The target is the sporulation protein YabP from Bacillaceae.

Target sequence: MNNVDMKQEHTVSMAGRKTVELTGVQQVERFDSSEFLLQTVMGKLKVRGSGLKMKHFDTVNKKAAIEGRISSFLYVDSSAGKSFFKRSK

Starting antibody Fv, with each chain numbered sequentially: VH: EVQLVQSGAEVKKPGESLKISCKGSGYSFTDHSIGWVRQMPGKGLEWMGIIIPKIDQITYSPSFQGQVTISADKSITTAYLQWSSLKASDTAMYYCARVGNNSNLYIDYWGQGTLVTVSS VL: DIVMTQTPLSSPVTLGQPASISCRSSQSVVDIDGNTLLSWLQQRPGQPPRLLIYKASNRASGVPDRFSGSGAGTDFTLKISRVEAEDVGVYYCMQYLEYPHTFGGGTKVEIK

Predicted complex (target, then binder):
């Protein structure tokens, strides 16, 4: 455990499929009322739904809150050779 | 009619600061992002970075991170590109470019360009 | 970064004859929904670029139907069925799947 950790963790917390709060959000790639594509420290994340809005986006602390009617989360692991998961070998 | 009107040509000396502008009209400014593209004399196009006014996000291409500042003023529908200390190698044509919308990121409209000449 | 490679660097063409420009990406530019996020731009001499094609094959408004785009995955082609004098300029492909957006190096079309 590092007392000084310069890397942000990626967490997802969802309440009632109406609000999702995320950490480790590096940038928003694209978005509309049906979809957000986010670049996170754990890869690209697609959030789908209806009536979606960015409730809050803290670009300094890499935190985002999306609200609406949330239908799916999908991590897009299309990059060959990348690993976002720590593995003991 | 969608228009992106850039500020006029600039002649500067190394070490001077500069801020150039791109005023968008004929559309809802916050429904689109604005990118900046460099074209060095006789060369191709280089993506510098993008500002997404609706969420106040700025993303730089790695080679331009720390070299320029991109900003926007939503109240006057204007995007900016600025240097704190120009170098001769900054001599180029600079275009602003409107992105189709926040979910369709192809460039659909271009400004007329701002020629920046930096000479010692 | 996704590297975009265009060939040829220069394409001298006889008026009224076809031209074909290739663009290759270092990785797929197809999103999870199957959209090919590739555009073609035209830059006439002394002018800013303009959009010709988006999503690999869709012509932008006001673009003549002699321009067509094709391809998927990593290999793309812009064709001009009958080159006219006004088609002289430099053509760029651009991927917009991810930041930073990246351009090909350009292909100069000129009349021989």
């Amino acid at each position: 455990m590092n007392n000084v950790d310069m890397k942000q963790e990626h967490t997802v917390s969802m309440a009632g499929r109406k609000t999702v709060e995320l950490t480790g959000v590096q940038q928003v790639e694209r978005f509309d009322s049906s979809e957000f594509l986010l670049q996170t420290v754990m890869g690209k994340l697609k959030v789908r739904g209806s009536g979606l809005k960015m409730k809050h986006f803290d670009t300094v602390n890499k935190k985002a809150a999306i609200e609406g009617r949330i239908s799916s989360f999908l991590y897009v692991d299309s990059s060959a050779g990348k690993s976002f998961f720590k593995r003991s070998k | 009619e969608v228009q992106l009107v850039q500020s006029g040509a600039e002649v500067k000396k190394p070490g001077e600061s500069l801020k150039i502008s791109c005023k968008g009209s004929g559309y809802s400014f916050t429904d689109h992002s604005i990118g900046w593209v460099r074209q060095m004399p006789g060369k191709g196009l280089e993506w510098m970075g993008i500002i997404i006014p609706k969420i106040d996000q700025i993303t730089y291409s790695p080679s331009f991170q720390g070299q320029v500042t991109i900003s926007a003023d939503k109240s006057i529908t204007t995007a900016y590109l600025q240097w704190s200390s120009l170098k001769a190698s900054d001599t180029a044509m600079y275009y602003c470019a409107r992105v189709g919308n926040n979910s369709n990121l192809y460039i659909d409209y271009w400004g007329q360009g701002t020629l920046v000449t930096v000479s010692s | 970064d996704i590297v975009m490679t265009q060939t040829p660097l220069s394409s001298p063409v006889t008026l009224g004859q076809p031209a074909s420009i290739s663009c290759r990406s270092s990785q797929s530019v197809v999103d999870i929904d199957g959209n090919t996020l590739l555009s073609w731009l035209q830059q006439r001499p002394g002018q800013p670029p303009r959009l010709l094609i988006y999503k690999a094959s869709n012509r932008a408004s006001g673009v003549p139907d002699r321009f067509s785009g094709s391809g998927a995955g990593t290999d793309f082609t812009l064709k001009i069925s009958r080159v006219e004098a006004e088609d002289v300029g430099v053509y760029y492909c651009m991927q917009y799947l991810e930041y930073p957006h990246t351009f090909g190096g350009g292909t100069k079309v000129e009349i021989k």

All structures and outcomes here reflect how a predictive model sees the interface, and none comes from an experiment.

## Step 1: Q57F and L105E

With heavy-chain Q57F and L105E, the antibody greatly underperforms the starting sequence in silico. Heavy-chain Q57 lies against target Q27, V28 and F57 and hydrogen-bonds to the V28 backbone, while heavy-chain L105 rests on target R30. The variant cannot be placed reliably. Losing the glutamine's hydrogen bond may contribute, but either mutation could be responsible, and both are dropped.

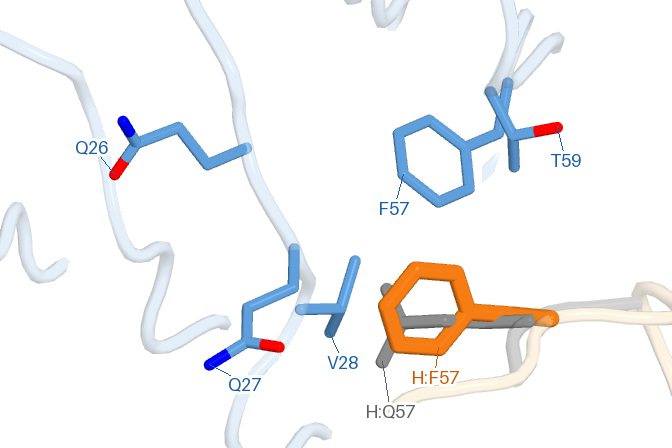
Heavy-chain Q57F is overlaid on the earlier pose near target Q27, V28 and F57, with the old side chain gray, the new one orange and target residues blue. Each close-up shows one of several predicted models, with close polar atoms joined by dashes; the discussion ignores those that don't recur across predictions.

## Step 2: D33G

Light-chain D33G is predicted to be severely damaging. The aspartate forms salt bridges with target K46 and R48, despite sitting near the like charge of E35. Glycine can make neither bridge, which may explain why no dependable binding mode emerges. The parent sequence keeps its aspartate.

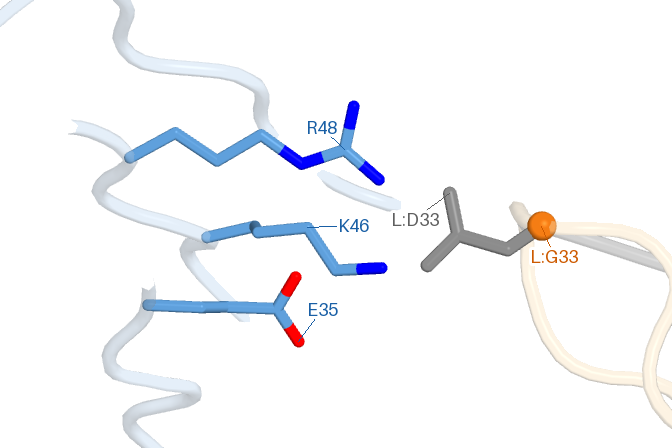
Light-chain D33G is overlaid on the earlier pose beside target E35, K46 and R48.

## Step 3: N102Y, D31Y and I32M

Combining heavy-chain N102Y with light-chain D31Y and I32M is expected to give a weaker binder. In the parent sequence, heavy-chain N102 pairs backbones with target F31, light-chain D31 forms a salt bridge with target R30, and light-chain I32 touches target K46 and L74. The variant's placement is uncertain, so the loss cannot be traced to one site. All three are set aside.

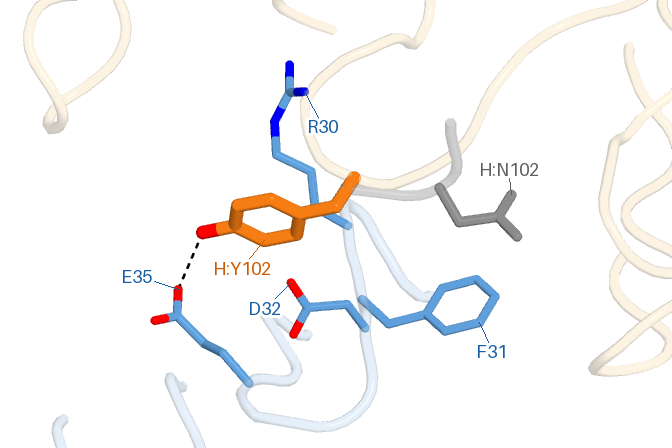
Heavy-chain N102Y is shown with target R30, F31, D32 and E35.

## Step 4: I32D

Light-chain I32D outperforms the parent sequence in silico. Isoleucine offers only nonpolar contact to target K46 and L74, whereas aspartate forms a salt bridge with K46 and touches V76. The gain probably comes from giving the lysine another charged partner in CDR-L1. This mutation is carried forward.

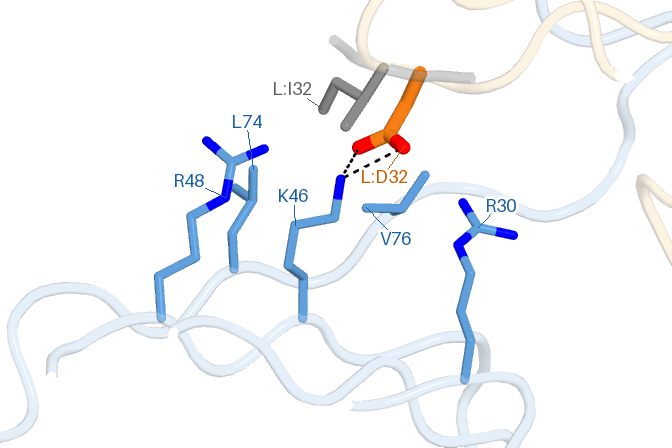
Light-chain I32D appears among target K46, R48, L74 and V76.

## Step 5: L37F and Y99K

Together, light-chain L37F and Y99K are predicted to be advantageous. The leucine only grazes target R30, but phenylalanine settles against it, as flat rings often do with arginine. In CDR-L3, the tyrosine's contact with target E29 gives way to hydrogen bonds from lysine to the backbone of V28 and E29. Either change could supply the benefit, and both join the parent sequence.

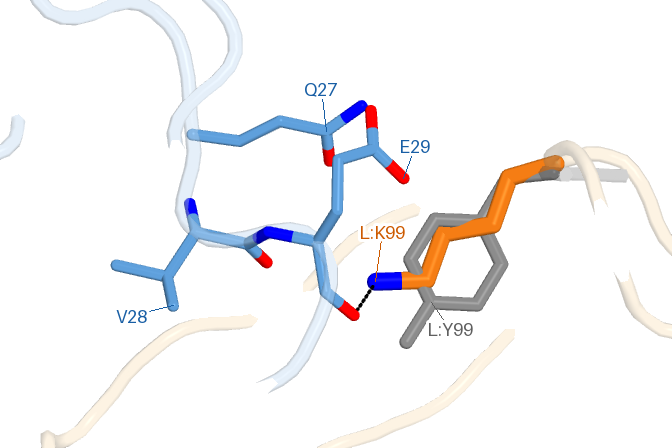
Light-chain Y99K is shown beside target Q27, V28 and E29.

## Step 6: V30S

Light-chain V30S is predicted to be tolerated, with no clear gain. Neither valine nor serine holds a lasting contact with the target, which fits the neutral result. The parent sequence is unchanged.

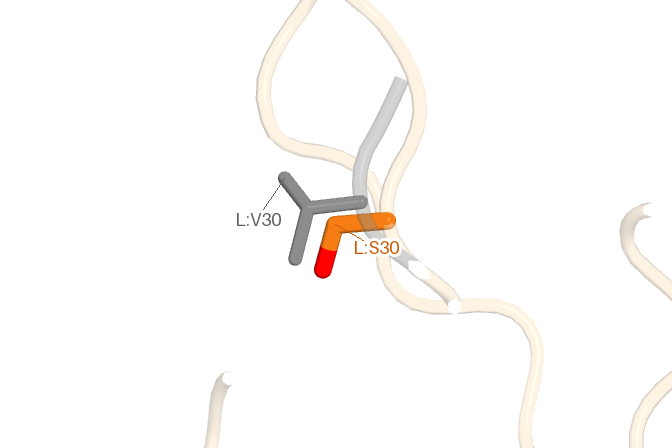
Light-chain V30S is shown with no target residue near enough to draw.

## Step 7: I52L

Heavy-chain I52L roughly matches the parent sequence in silico. Leucine covers target F31 as isoleucine does, although heavy-chain K54 and I55 lose touch with that ring and heavy-chain Q57 parts from target F57. This hydrophobic patch seems to allow some rearrangement. Isoleucine stays.

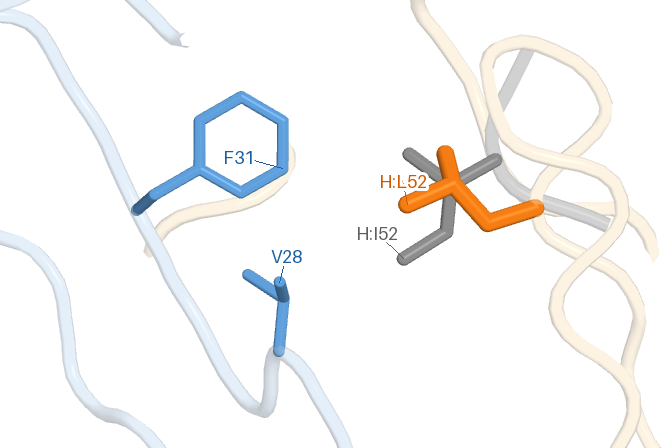
Heavy-chain I52L appears with target V28 and F31.

## Step 8: Q57V

The heavy-chain Q57V variant is expected to be a weaker binder. Valine still reaches target F57 but gives up the contacts with Q27 and V28, including the hydrogen bond to the V28 backbone. Heavy-chain I55 also loses target F57, while light-chain L97 gains a backbone hydrogen bond to target R30. Glutamine's reach and polar tip appear to matter, and it is retained.

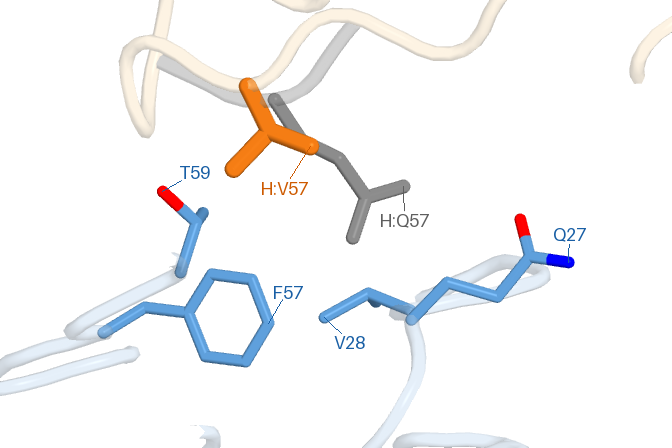
Heavy-chain Q57V is shown near target Q27, V28 and F57.

## Step 9: K54E, I55W and S103D

Heavy-chain K54E, I55W and S103D together underperform in silico. Tryptophan keeps the isoleucine's partners, target V28, F31, M54 and F57, but glutamate loses the lysine's contact with F31. The serine's backbone bond to target F31 disappears, and the new aspartate sits near target D32. Heavy-chain N102 loses its hold on F31 too. Repulsion may displace CDR-H3, though the three effects are not separated. None is kept.

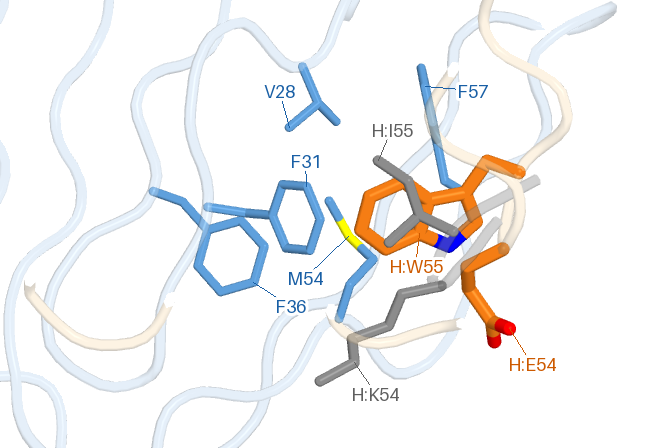
Heavy-chain I55W and K54E are shown with target V28, F31, M54 and F57.

## Step 10: S103F

Heavy-chain S103F makes little difference in silico. Phenylalanine preserves the backbone hydrogen bond with target F31 and extends the packing from D32 to R30, F31 and E35. There is room for a ring, but covering these mostly charged residues apparently earns little. Serine remains.

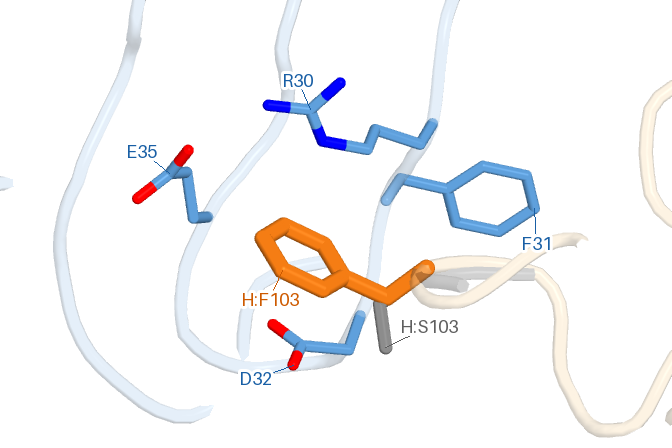
Heavy-chain S103F appears alongside target R30, F31, D32 and E35.

## Step 11: E98S

Light-chain E98S is predicted to be tolerated. The salt bridge to target K44 is lost, and serine makes no stable contact in its place. The ion pair therefore seems dispensable in this setting, but removing it brings no advantage, so glutamate stays.

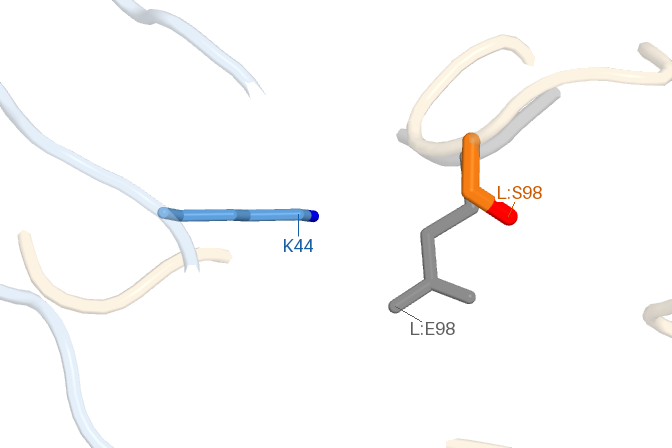
Light-chain E98S is shown with target K44.

## Step 12: D33G

Light-chain D33G, now made in the current parent sequence, is expected to leave binding about the same. The bridges to target K46 and R48 go, as does the like-charge contact with E35, and light-chain L97 gains a backbone bond to target R30. Unlike in step 2, light-chain D32 is available to pair with K46, which may compensate, although the step 5 mutations could also help. Glycine is not adopted.

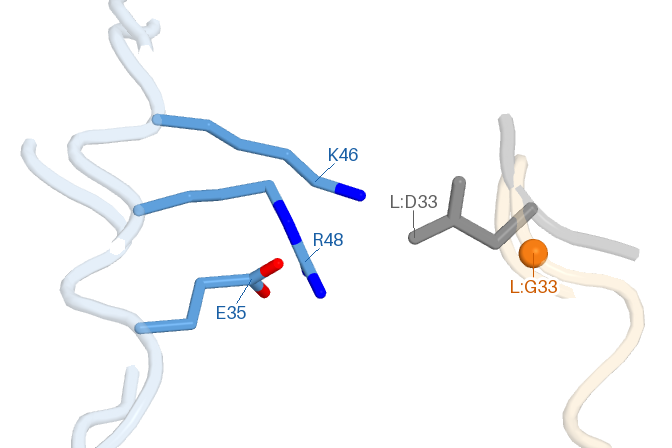
Light-chain D33G appears beside target E35, K46 and R48.

## Step 13: T59V, N102D and F37W

Heavy-chain T59V and N102D with light-chain F37W are predicted to be highly damaging. Valine touches target Q27 without the threonine's hydrogen bond, while tryptophan maintains contact with target R30. The new aspartate lies near target D32, and heavy-chain positions 102 and 103 both lose their backbone bonds to target F31. As in step 9, repulsion is plausible but not isolated. The set is discarded.

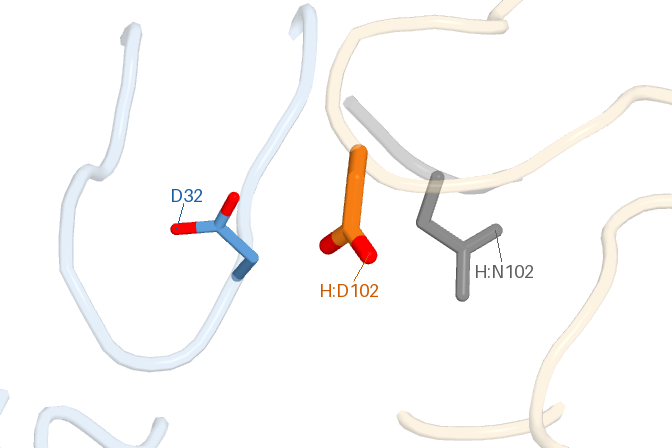
Heavy-chain N102D is shown near target D32, with the old binder overlaid on the new pose.

## Step 14: D33Y

Light-chain D33Y performs on a par with the parent sequence in silico. Tyrosine replaces the salt bridges with hydrogen bonds to target E35, K46 and R48. Light-chain L97 and K99 gain backbone bonds to target R30 and E29, respectively, but light-chain D31 loses its bridge to R30 and light-chain D32 leaves target V76. These changes may cancel out, and aspartate is retained.

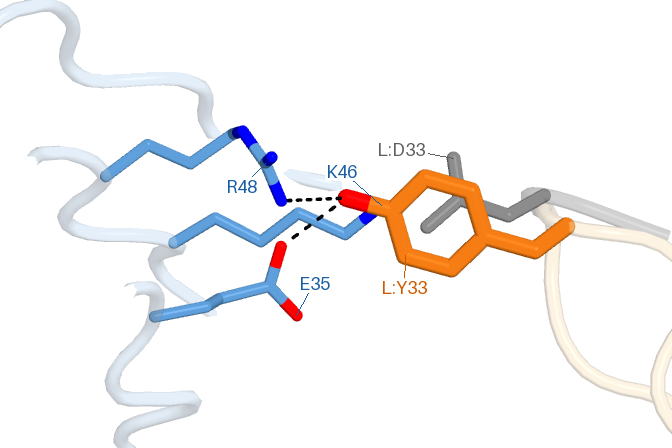
Light-chain D33Y is shown among target E35, K46 and R48.

## Step 15: N102W and D32L

A variant with heavy-chain N102W and light-chain D32L is expected to be a much weaker binder. Leucine cannot reproduce the aspartate's bridge to target K46, and tryptophan may be too bulky where asparagine meets target F31. With no trustworthy structure of the complex, both explanations are tentative. Neither mutation is kept.

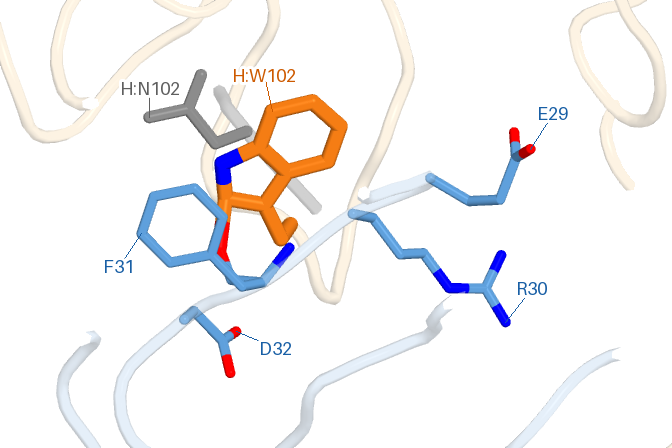
Heavy-chain N102W appears with target E29, R30, F31 and D32.

## Step 16: K99R

Light-chain K99R is predicted to be neutral. Arginine keeps the hydrogen bonds to the backbone of target V28 and E29, and adds packing and a salt bridge with E29. The contacts do not explain why this brings no gain. The parent sequence stands.

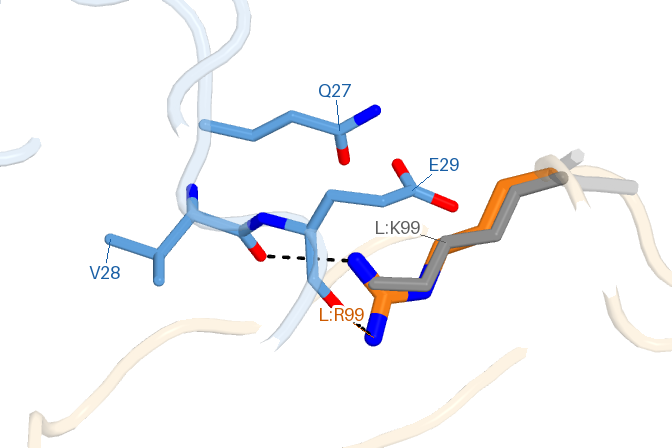
Light-chain K99R is shown next to target Q27, V28 and E29.

## Step 17: P53L, I107F and K99Y

Heavy-chain P53L and I107F, together with light-chain K99Y, outperform the parent sequence in silico. The restored tyrosine gives up the lysine's bond to target V28, but lies against Q27 and E29 and makes backbone-mediated hydrogen bonds with E29. Light-chain L97 adds a backbone bond to target R30. Neither heavy-chain position steadily touches the target before or after, so any contribution is probably indirect, perhaps through loop shape. The credit cannot be divided, and all three are carried forward.

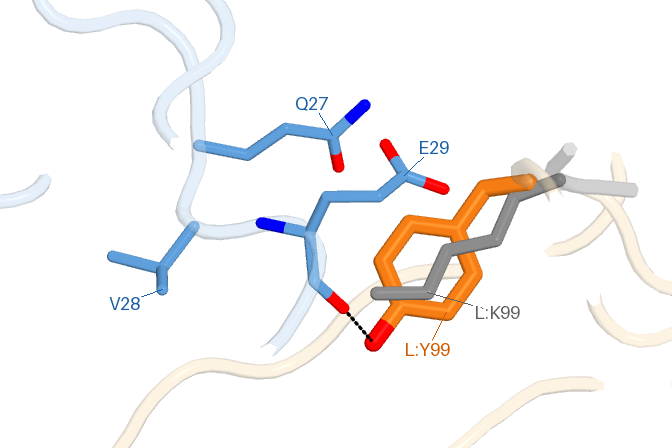
Light-chain K99Y appears beside target Q27, V28 and E29.

## The resulting design

The best design is that of step 17, which far outperforms the start in silico. It carries heavy-chain P53L and I107F and light-chain I32D and L37F.

Final sequence: VH: EVQLVQSGAEVKKPGESLKISCKGSGYSFTDHSIGWVRQMPGKGLEWMGIIILKIDQITYSPSFQGQVTISADKSITTAYLQWSSLKASDTAMYYCARVGNNSNLYFDYWGQGTLVTVSS VL: DIVMTQTPLSSPVTLGQPASISCRSSQSVVDDDGNTFLSWLQQRPGQPPRLLIYKASNRASGVPDRFSGSGAGTDFTLKISRVEAEDVGVYYCMQYLEYPHTFGGGTKVEIK

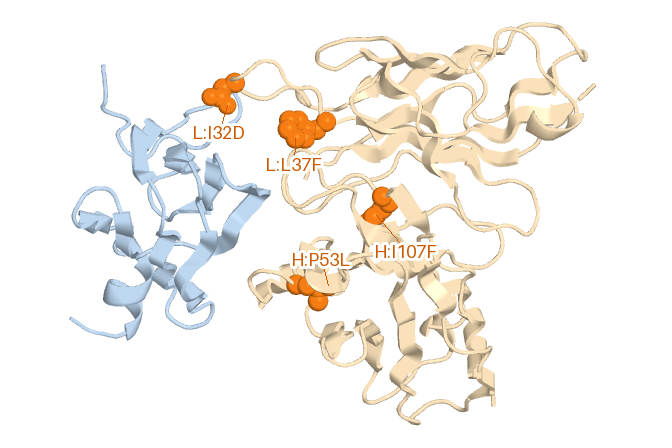
The final complex shows the target in pale blue and the binder in pale orange, with side chains that differ from the start as orange spheres.

## What YabP wants from a binder

The predictions favor a binder that follows the target strand from Q27 to D32, engaging both backbone and side chains. Hydrophobic residues at heavy-chain 52 and 55 cover the patch around target F31, and glutamine at heavy-chain 57 reaches the V28 backbone. Heavy-chain 102 and 103 pair with the F31 backbone, with asparagine favored at the first and either serine or phenylalanine accepted at the second.

On the light chain, the predictions favor an acidic CDR-L1 facing target R30, K46 and R48, with the clearest gain from aspartate at light-chain 32. The best design also places aromatic rings at light-chain 37 and 99, against target R30 and E29, and has leucine and phenylalanine at heavy-chain 53 and 107, though none of these is tested alone. Light-chain 30 and 98 accept serine, while light-chain 33 tolerates glycine only in the improved background.

The changes to avoid are replacing heavy-chain Q57 with a nonpolar residue and stripping CDR-L1 of acidic partners for target K46. On the evidence of combined mutations only, the predictions also disfavor large rings at heavy-chain 102 and acidic residues at heavy-chain 102 or 103, next to target D32.